Interviewer: The target is a DUF4440 domain-containing protein from Bacteroidota: MYTKTILLAIVALSSMLTTRTLAQGKEQAAVAQAVQQLKQLMIDPDKAKLESLASDDLSYGHSTGKIEDKKAFVEALTSGSSDFKTIDLTEETITVVDNTAMVRHKLMAETANDGKPGQAKLAVLLVWVKQKGNWKLLARQAVKI

The starting antibody Fv, numbered sequentially along each chain, is: VH: QVQLQHSGGGLEQPGGSLRISCAASGFTLSTGYMSWVRQAPGKGLQWVSTIKLSRNATHYADSVRGRFTVSRDTSKNMVYLQMNSLRVEDTALYYCVKGDFYLDFWGQGTLVTVSS VL: DIQMTQSPATLSVSPGETVTLSCRASQSVSKLLAWYRHKAGQAPMILVSGATTRASGAPARFSGSGYGTEFTLTITSLQSEDFAVYYCLQLKSYPLTFGQGTKVEVK

Here is the predicted structure of the unmutated complex.
Amino acid sequence: MYTKTILLAIVALSSMLTTRTLAQGKEQAAVAQAVQQLKQLMIDPDKAKLESLASDDLSYGHSTGKIEDKKAFVEALTSGSSDFKTIDLTEETITVVDNTAMVRHKLMAETANDGKPGQAKLAVLLVWVKQKGNWKLLARQAVKI
Amino acid sequence: QVQLQHSGGGLEQPGGSLRISCAASGFTLSTGYMSWVRQAPGKGLQWVSTIKLSRNATHYADSVRGRFTVSRDTSKNMVYLQMNSLRVEDTALYYCVKGDFYLDFWGQGTLVTVSS
Amino acid sequence: DIQMTQSPATLSVSPGETVTLSCRASQSVSKLLAWYRHKAGQAPMILVSGATTRASGAPARFSGSGYGTEFTLTITSLQSEDFAVYYCLQLKSYPLTFGQGTKVEVK
Repeated sequence: MYTKTILLAIVALSSMLTTRTLAQGKEQAAVAQAVQQLKQLMIDPDKAKLESLASDDLSYGHSTGKIEDKKAFVEALTSGSSDFKTIDLTEETITVVDNTAMVRHKLMAETANDGKPGQAKLAVLLVWVKQKGNWKLLARQAVKI
Repeated sequence: QVQLQHSGGGLEQPGGSLRISCAASGFTLSTGYMSWVRQAPGKGLQWVSTIKLSRNATHYADSVRGRFTVSRDTSKNMVYLQMNSLRVEDTALYYCVKGDFYLDFWGQGTLVTVSS
Repeated sequence: DIQMTQSPATLSVSPGETVTLSCRASQSVSKLLAWYRHKAGQAPMILVSGATTRASGAPARFSGSGYGTEFTLTITSLQSEDFAVYYCLQLKSYPLTFGQGTKVEVK
């Protein structure tokens, strides 16, 4: 009697664990793709694509302590006051918890903010939220390293 | 897969004008950089101008600033170099170049000759 | 303006040899340097970007090194298509500037 019940429970639990692991991997891959899209848009900005990628509630923190909302973030990139020639991302970790993702990586960049050549070396935290099936950038904070 | 086809070269007199063109295929003119680089007879490579496509931001060598204008037409997938007030020293083979930041993919070049 | 100085101006070598070409910047260009091969009658070809990264499609015999003001391009086991003029280019600041070139010719 309960031998069949125990066997069914084991099979159901194994299927749920396998399904959860595959879903986790799929979401990590989707977040990684969103991070690469953000990197590309920081180098080659497009207003509509940036507005689609960023949450309306975006809080974008710079290593100086300056905080930008979505409008200011998009305008800084499209105007060239924030201008990335190259971006190299290393030591990346992605943690997905329900509809929230935390990404940490090191960012090395050659910049030309307001036309002035410079360099950035940062440790970055990104927070992503899944909204209507799409990962949106909710928060970013950088510190100098 | 990426192709850059040149057109519009030829002979002009000093003080004249000429527009040279570069047709892009295999990519769209929305990201990265398009540059013009020239080589005068017996000389090395000289950078002329660059446009950053995402911002339509342009840059020029001092020798051509105020005389040359780089532009693009996204509907035709074309980049142009308008050359005004031509001088004999502008005589060169002109290359258009596409890249994500570096000068990665080069067209075959078009010859511009300025002589009286 | 950043001046790029290449040496030697001309190098006479035999096929199969290994050569090293030098490029010096008048001020730091960080890693924003590229190397090109230019054969007569052909468009220039990128070999190295970012001072050290071999371009996709560039033969494995090419390698770059350097940072700041001093850069080298090494060509191992020269092939017939390698007898050409080589240029370095800095992309740190406008105007973009090439070196004057190194001609590699058959001995």

Designer: All structures and outcomes here are model predictions, not experimental results.

Interviewer: What does VH p.Phe101Asp do in CDR-H3?

Designer: It is predicted to weaken binding greatly. The ring rests against the target's Lys85, and with aspartate the model finds no reliable pose. Nonpolar contact with the lysine's stem may matter more than pairing with its charge.

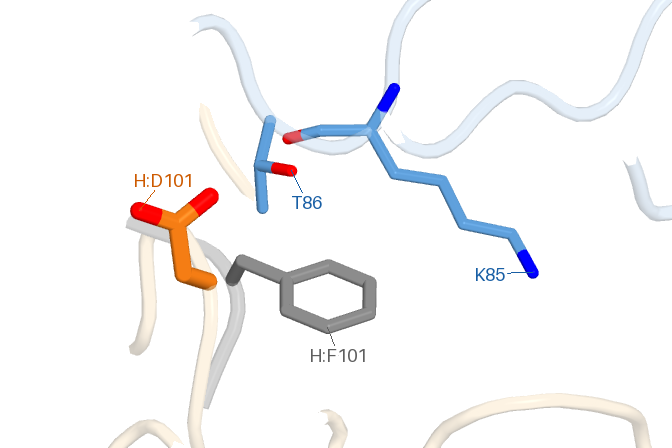
VH p.Phe101Asp overlaid on the earlier pose near Lys85 and Thr86, with the old side chain gray, the new orange and target residues blue. Here and below, any dashes link polar atoms that lie close in one sampled model; some don't hold up in repeat predictions, and the text doesn't count them.

Interviewer: And VH p.Lys52Ala, in CDR-H2?

Designer: The predicted effect is strongly negative. Lysine hydrogen-bonds to the target's Ile43 backbone and forms a salt bridge with its Asp83. Alanine can do neither, which probably explains the uncertain docking.

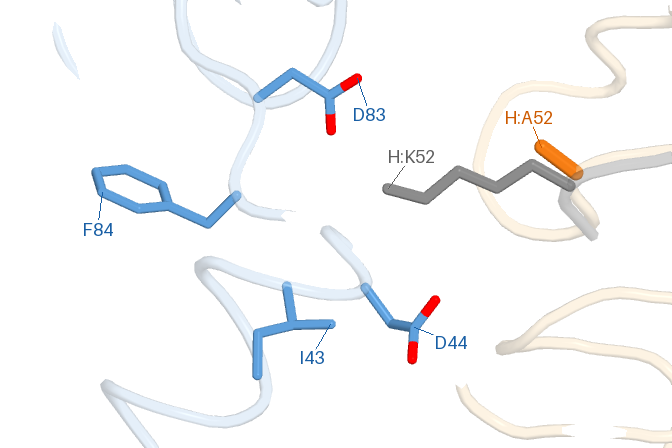
VH p.Lys52Ala overlaid on the earlier pose near the target's Ile43 and Asp83.

Interviewer: How about VH p.Thr31Ile in CDR-H1 with VL p.Lys92Leu in CDR-L3?

Designer: That candidate badly underperforms in silico. Threonine touches the target's Asp44, while lysine engages its Lys85 backbone, Glu110 and Pro117. With both replacements nonpolar, no clear pose emerges, and neither can be singled out.

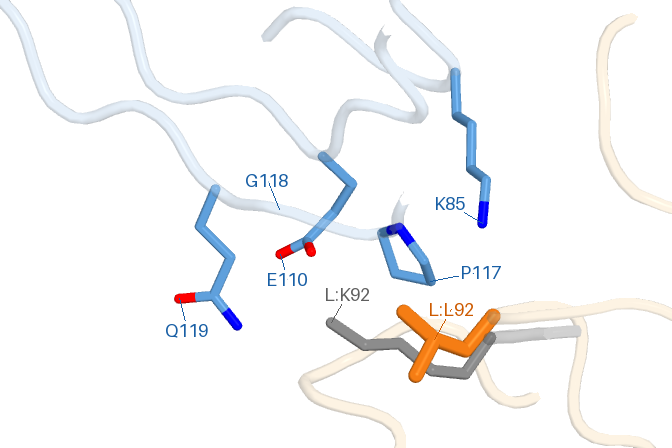
VL p.Lys92Leu near the target's Lys85, Glu110 and Pro117.

Interviewer: What about VH p.Ser54Lys, in CDR-H2?

Designer: It is far less likely to bind, by the model. Serine nestles against the target's Asp44 and hydrogen-bonds to it. Lysine offers a complementary charge, yet the placement becomes unreliable, perhaps because it is too long.

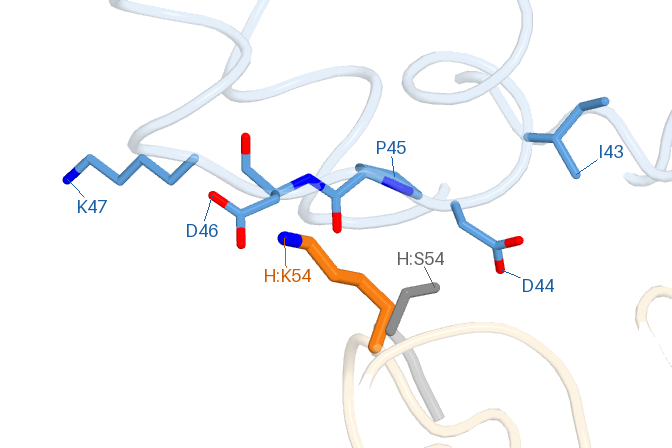
VH p.Ser54Lys overlaid on the earlier pose near the target's Asp44 and Pro45.

Interviewer: And VL p.Lys92Tyr?

Designer: It is predicted to strengthen binding and becomes the running best. Tyrosine keeps the backbone hydrogen bond to the target's Lys85 and the contact with its Pro117. The salt bridge to Glu110 goes, as does a hydrogen bond from framework VL Tyr67 to the target's Gln119. Aromatic rings sit well against proline, which may outweigh those losses.

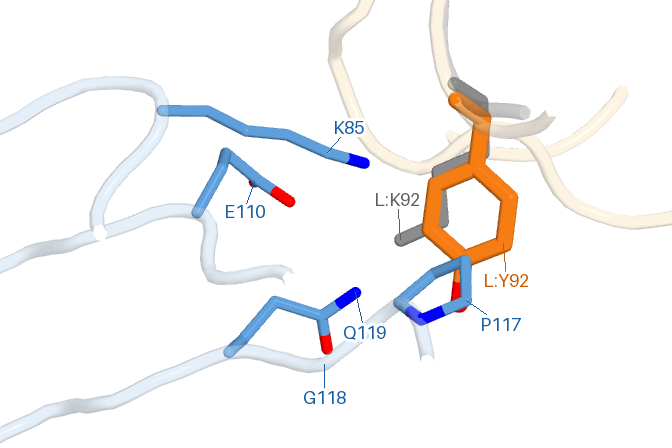
VL p.Lys92Tyr near the target's Lys85, Glu110 and Pro117.

Interviewer: From there, what do VL p.Leu32Arg in CDR-L1 and VL p.Tyr92Ser do?

Designer: Together they are predicted to be very damaging. Leucine lies against the target's Glu110 and tyrosine against its Pro117. One becomes long and charged, the other loses its ring, and either might account for the unsettled pose.

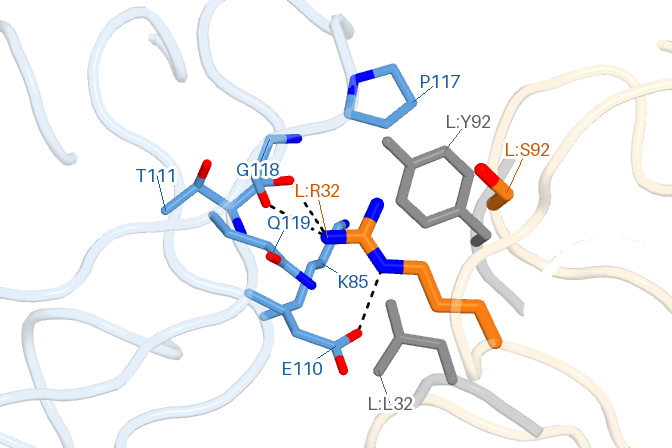
VL p.Leu32Arg and VL p.Tyr92Ser near the target's Lys85, Glu110 and Pro117.

Interviewer: How does VH p.Arg55His in CDR-H2 fare with VH p.Phe101Trp?

Designer: The pair falls far below the running best in silico. Arginine forms a salt bridge with the target's Asp83, hydrogen-bonds to its Leu77 and Ser82 backbones, and contacts Pro45 and Gly80. Histidine only grazes that patch. Tryptophan keeps the ring contact with the target's Lys85 but drops one with Thr86. VH Ser54 loses its bond to the target's Asp44, though VL Tyr67 regains its bond to Gln119. The blame cannot be divided.

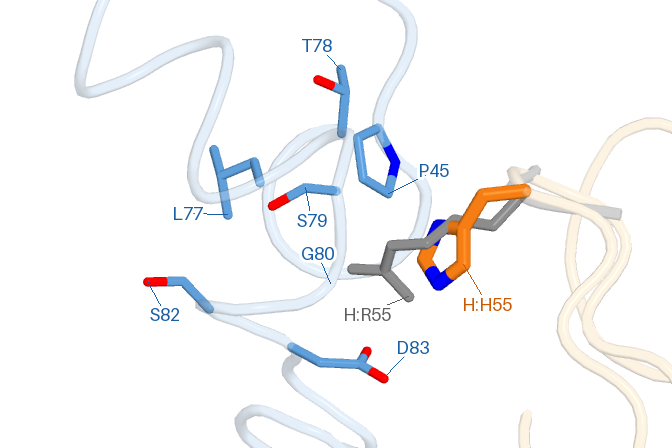
VH p.Arg55His near the target's Pro45, Leu77, Thr78, Gly80 and Asp83.

Interviewer: What of VH p.Thr31Val with VL p.Leu32Phe?

Designer: The predicted effect is sharply negative, with no dependable pose. Valine removes a hydroxyl beside the target's Asp44, and phenylalanine adds bulk where leucine meets its Glu110. Either could be responsible.

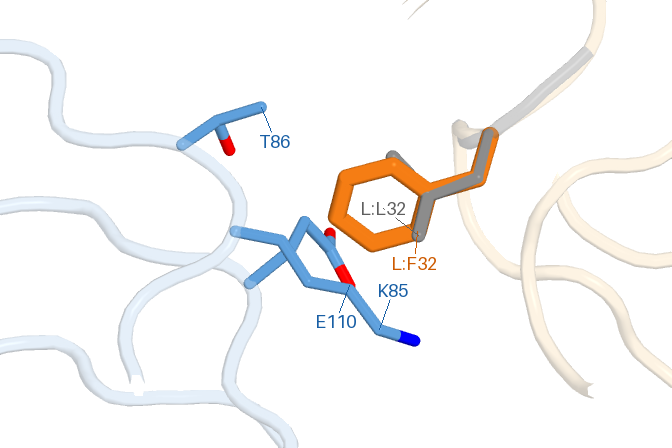
VL p.Leu32Phe overlaid on the earlier pose near the target's Thr86 and Glu110.

Interviewer: And VL p.Leu32Lys alone?

Designer: It is predicted to weaken binding severely. Lysine could in principle pair with the target's Glu110, but the model cannot place the antibody with any certainty. Leucine's compact, nonpolar fit against that residue seems to matter more.

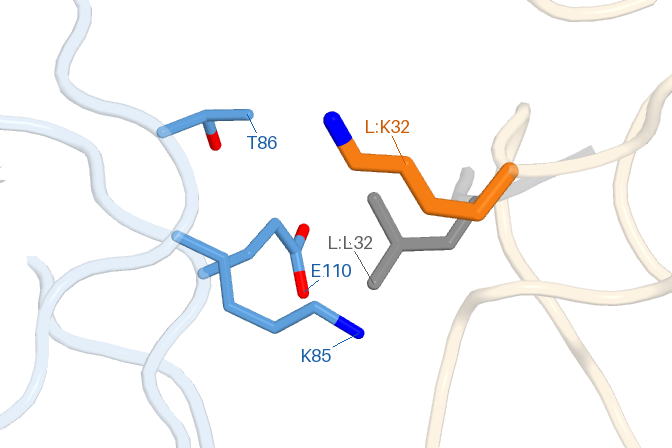
VL p.Leu32Lys near the target's Lys85, Thr86 and Glu110.

Interviewer: What happens with VH p.Lys52Arg plus VL p.Lys31Tyr in CDR-L1?

Designer: This candidate is much less likely to bind, by the model. The lysines form salt bridges with the target's Asp83 and Asp88, respectively. Arginine keeps the charge in a different shape, while tyrosine removes it. The docking becomes doubtful, and their effects cannot be separated.

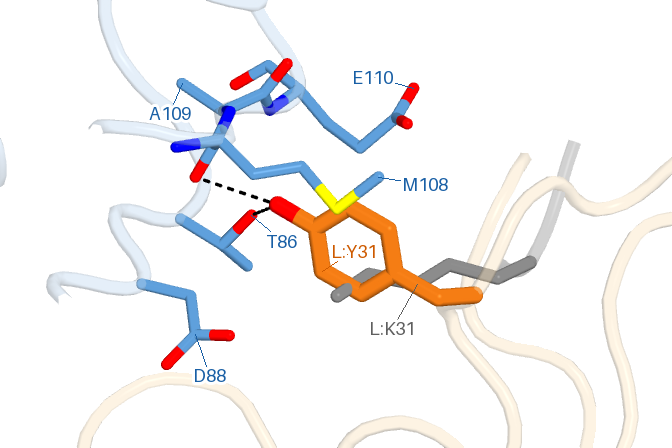
VL p.Lys31Tyr near the target's Thr86, Asp88 and Glu110.

Interviewer: And VL p.Lys31Gln by itself?

Designer: It underperforms in silico. The salt bridge to the target's Asp88 disappears, and neutral glutamine merely brushes its Glu110. That suggests the positive charge is useful here.

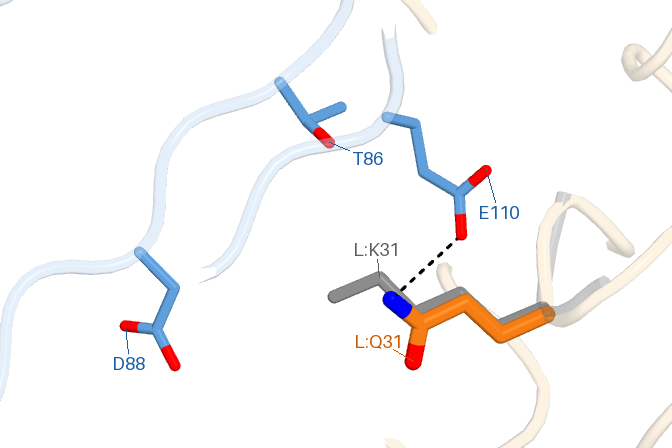
VL p.Lys31Gln near the target's Asp88 and Glu110.

Interviewer: How about VH p.Ser54Leu with VH p.Phe101Trp?

Designer: The combination is predicted to be highly damaging, and no convincing pose forms. Leucine cannot make serine's hydrogen bond to the target's Asp44, and tryptophan enlarges the ring beside its Lys85 and Thr86. Crowding at either site is plausible.

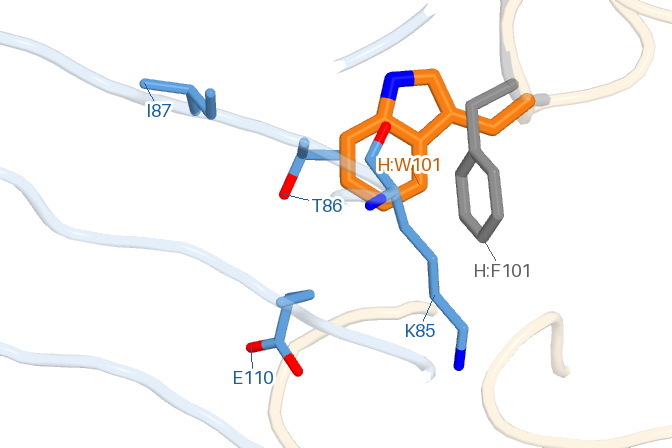
VH p.Phe101Trp overlaid on the earlier pose near the target's Lys85 and Thr86.

Interviewer: What do VH p.Thr31Ser and VL p.Tyr92Glu do?

Designer: They are predicted to weaken binding substantially. Serine still touches the target's Asp44. Glutamate keeps the backbone bond to the target's Lys85, but loses Pro117 and brings negative charge close to Glu110. Repulsion is a likely contributor, though that mutation is not isolated.

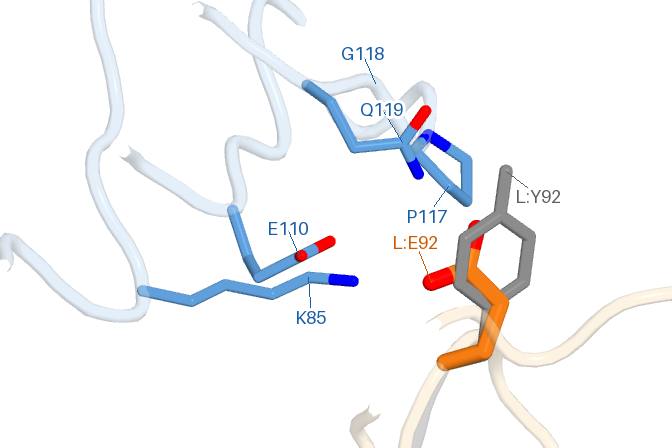
VL p.Tyr92Glu near the target's Lys85, Glu110 and Pro117.

Interviewer: And VH p.Thr31Tyr with VH p.Arg55Pro?

Designer: The predicted effect is heavily negative, leaving the pose unresolved. Tyrosine puts a large ring where threonine meets the target's Asp44. Proline gives up arginine's polar bonds and may distort CDR-H2. Either could contribute.

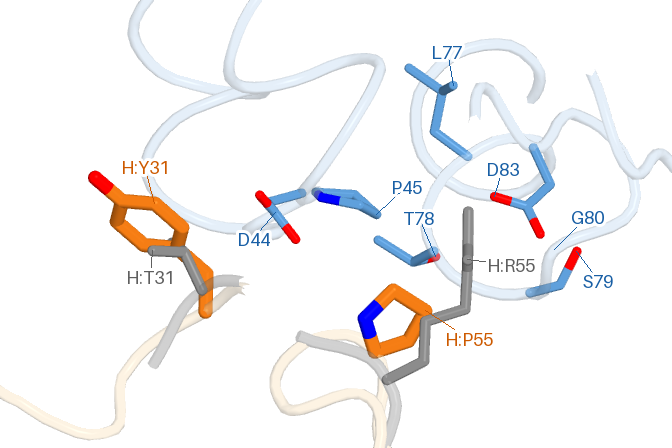
VH p.Arg55Pro and VH p.Thr31Tyr overlaid on the earlier pose near the target's Asp44, Pro45 and Asp83.

Interviewer: What about VH p.Ser30Thr in CDR-H1 with VH p.Arg55Ile?

Designer: This pair outperforms the running best in silico, and both mutations carry forward. VH position 30 has no lasting target contact before or after. Isoleucine trades arginine's salt bridge and hydrogen bonds for contact with the target's Pro45 and Thr78, while VH Phe101 loses touch with Thr86. A branched nonpolar side chain may suit that patch, but neither mutation can take sole credit.

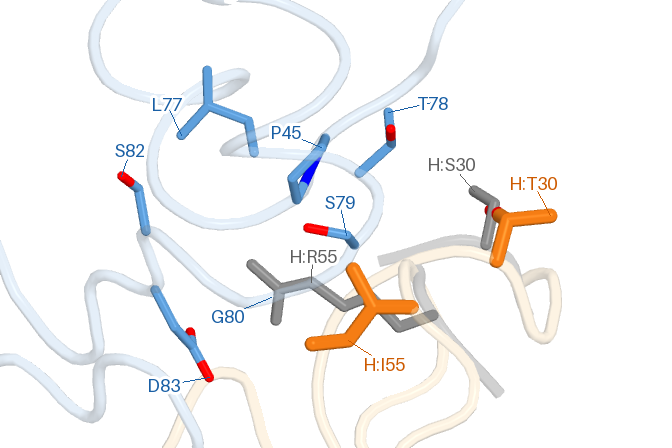
VH p.Arg55Ile and VH p.Ser30Thr, with the target's Pro45, Thr78 and Asp83.

Interviewer: On that background, what does VH p.Phe101Leu do?

Designer: It is predicted to be advantageous and joins the running best. Like phenylalanine, leucine lies against the target's Lys85, and VL Leu91 in CDR-L3 gains a backbone hydrogen bond to that residue. A smaller side chain that stays nonpolar may let the loops settle closer.

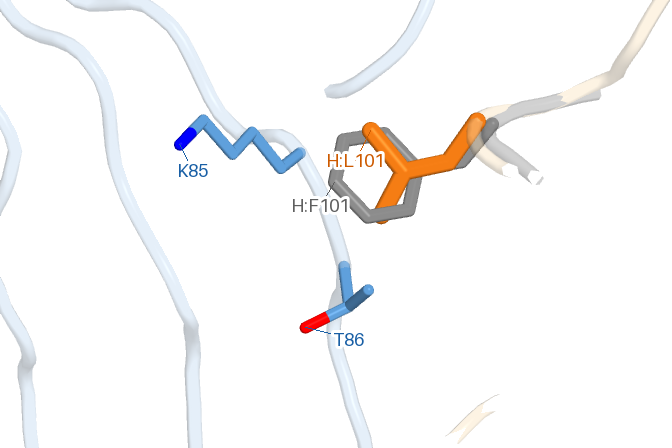
VH p.Phe101Leu near the target's Lys85 and Thr86.

Interviewer: And VL p.Tyr92Trp?

Designer: It is predicted to be tolerated, with essentially no change, so tyrosine stays. Tryptophan keeps the target's Lys85 and Pro117 contacts and also reaches its Glu110, Gly118 and Gln119. VL Lys31 gains contact with Glu110 too. The contacts do not explain why this brings no benefit.

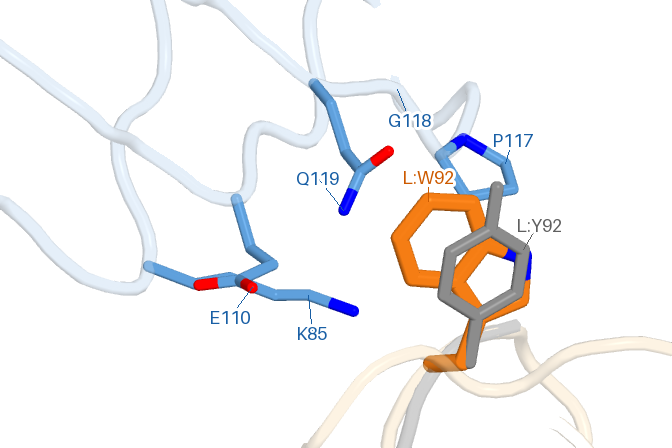
VL p.Tyr92Trp near the target's Lys85, Glu110, Pro117, Gly118 and Gln119.

Interviewer: Which design is best overall?

Designer: The one carrying VH p.Ser30Thr, VH p.Arg55Ile, VH p.Phe101Leu and VL p.Lys92Tyr. It far outperforms the start in silico, with a confidently modelled interface: VH: QVQLQHSGGGLEQPGGSLRISCAASGFTLTTGYMSWVRQAPGKGLQWVSTIKLSINATHYADSVRGRFTVSRDTSKNMVYLQMNSLRVEDTALYYCVKGDLYLDFWGQGTLVTVSS VL: DIQMTQSPATLSVSPGETVTLSCRASQSVSKLLAWYRHKAGQAPMILVSGATTRASGAPARFSGSGYGTEFTLTITSLQSEDFAVYYCLQLYSYPLTFGQGTKVEVK

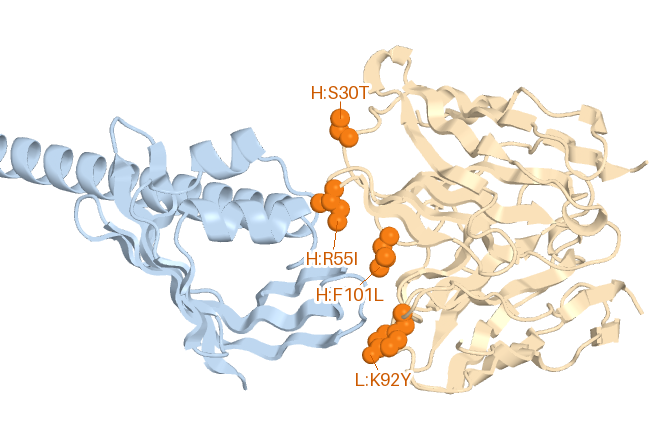
The final complex, with the target pale blue, the binder pale orange and side chains that differ from the start as orange spheres.

Interviewer: What does this target want from a binder?

Designer: The predictions favor lysines at VH 52 and VL 31, pairing with the target's Asp83 and Asp88, and a small hydrogen-bonding serine at VH 54 against its Asp44. They favor leucines at VH 101 and VL 32, against the target's Lys85 and Glu110, and an aromatic ring at VL 92 over its Pro117, with backbone bonds from VL 91 and 92 to Lys85. Isoleucine at VH 55 appears to suit the target's Pro45 and Thr78, and threonine is the safest choice at VH 31, though both inferences rest on paired mutations.

They disfavor removing either lysine and probably adding negative charge near the target's Glu110. Above all, they disfavor replacing a close-fitting neutral side chain with a charged one just because an opposite charge is nearby, as at VH 54, VH 101 and VL 32.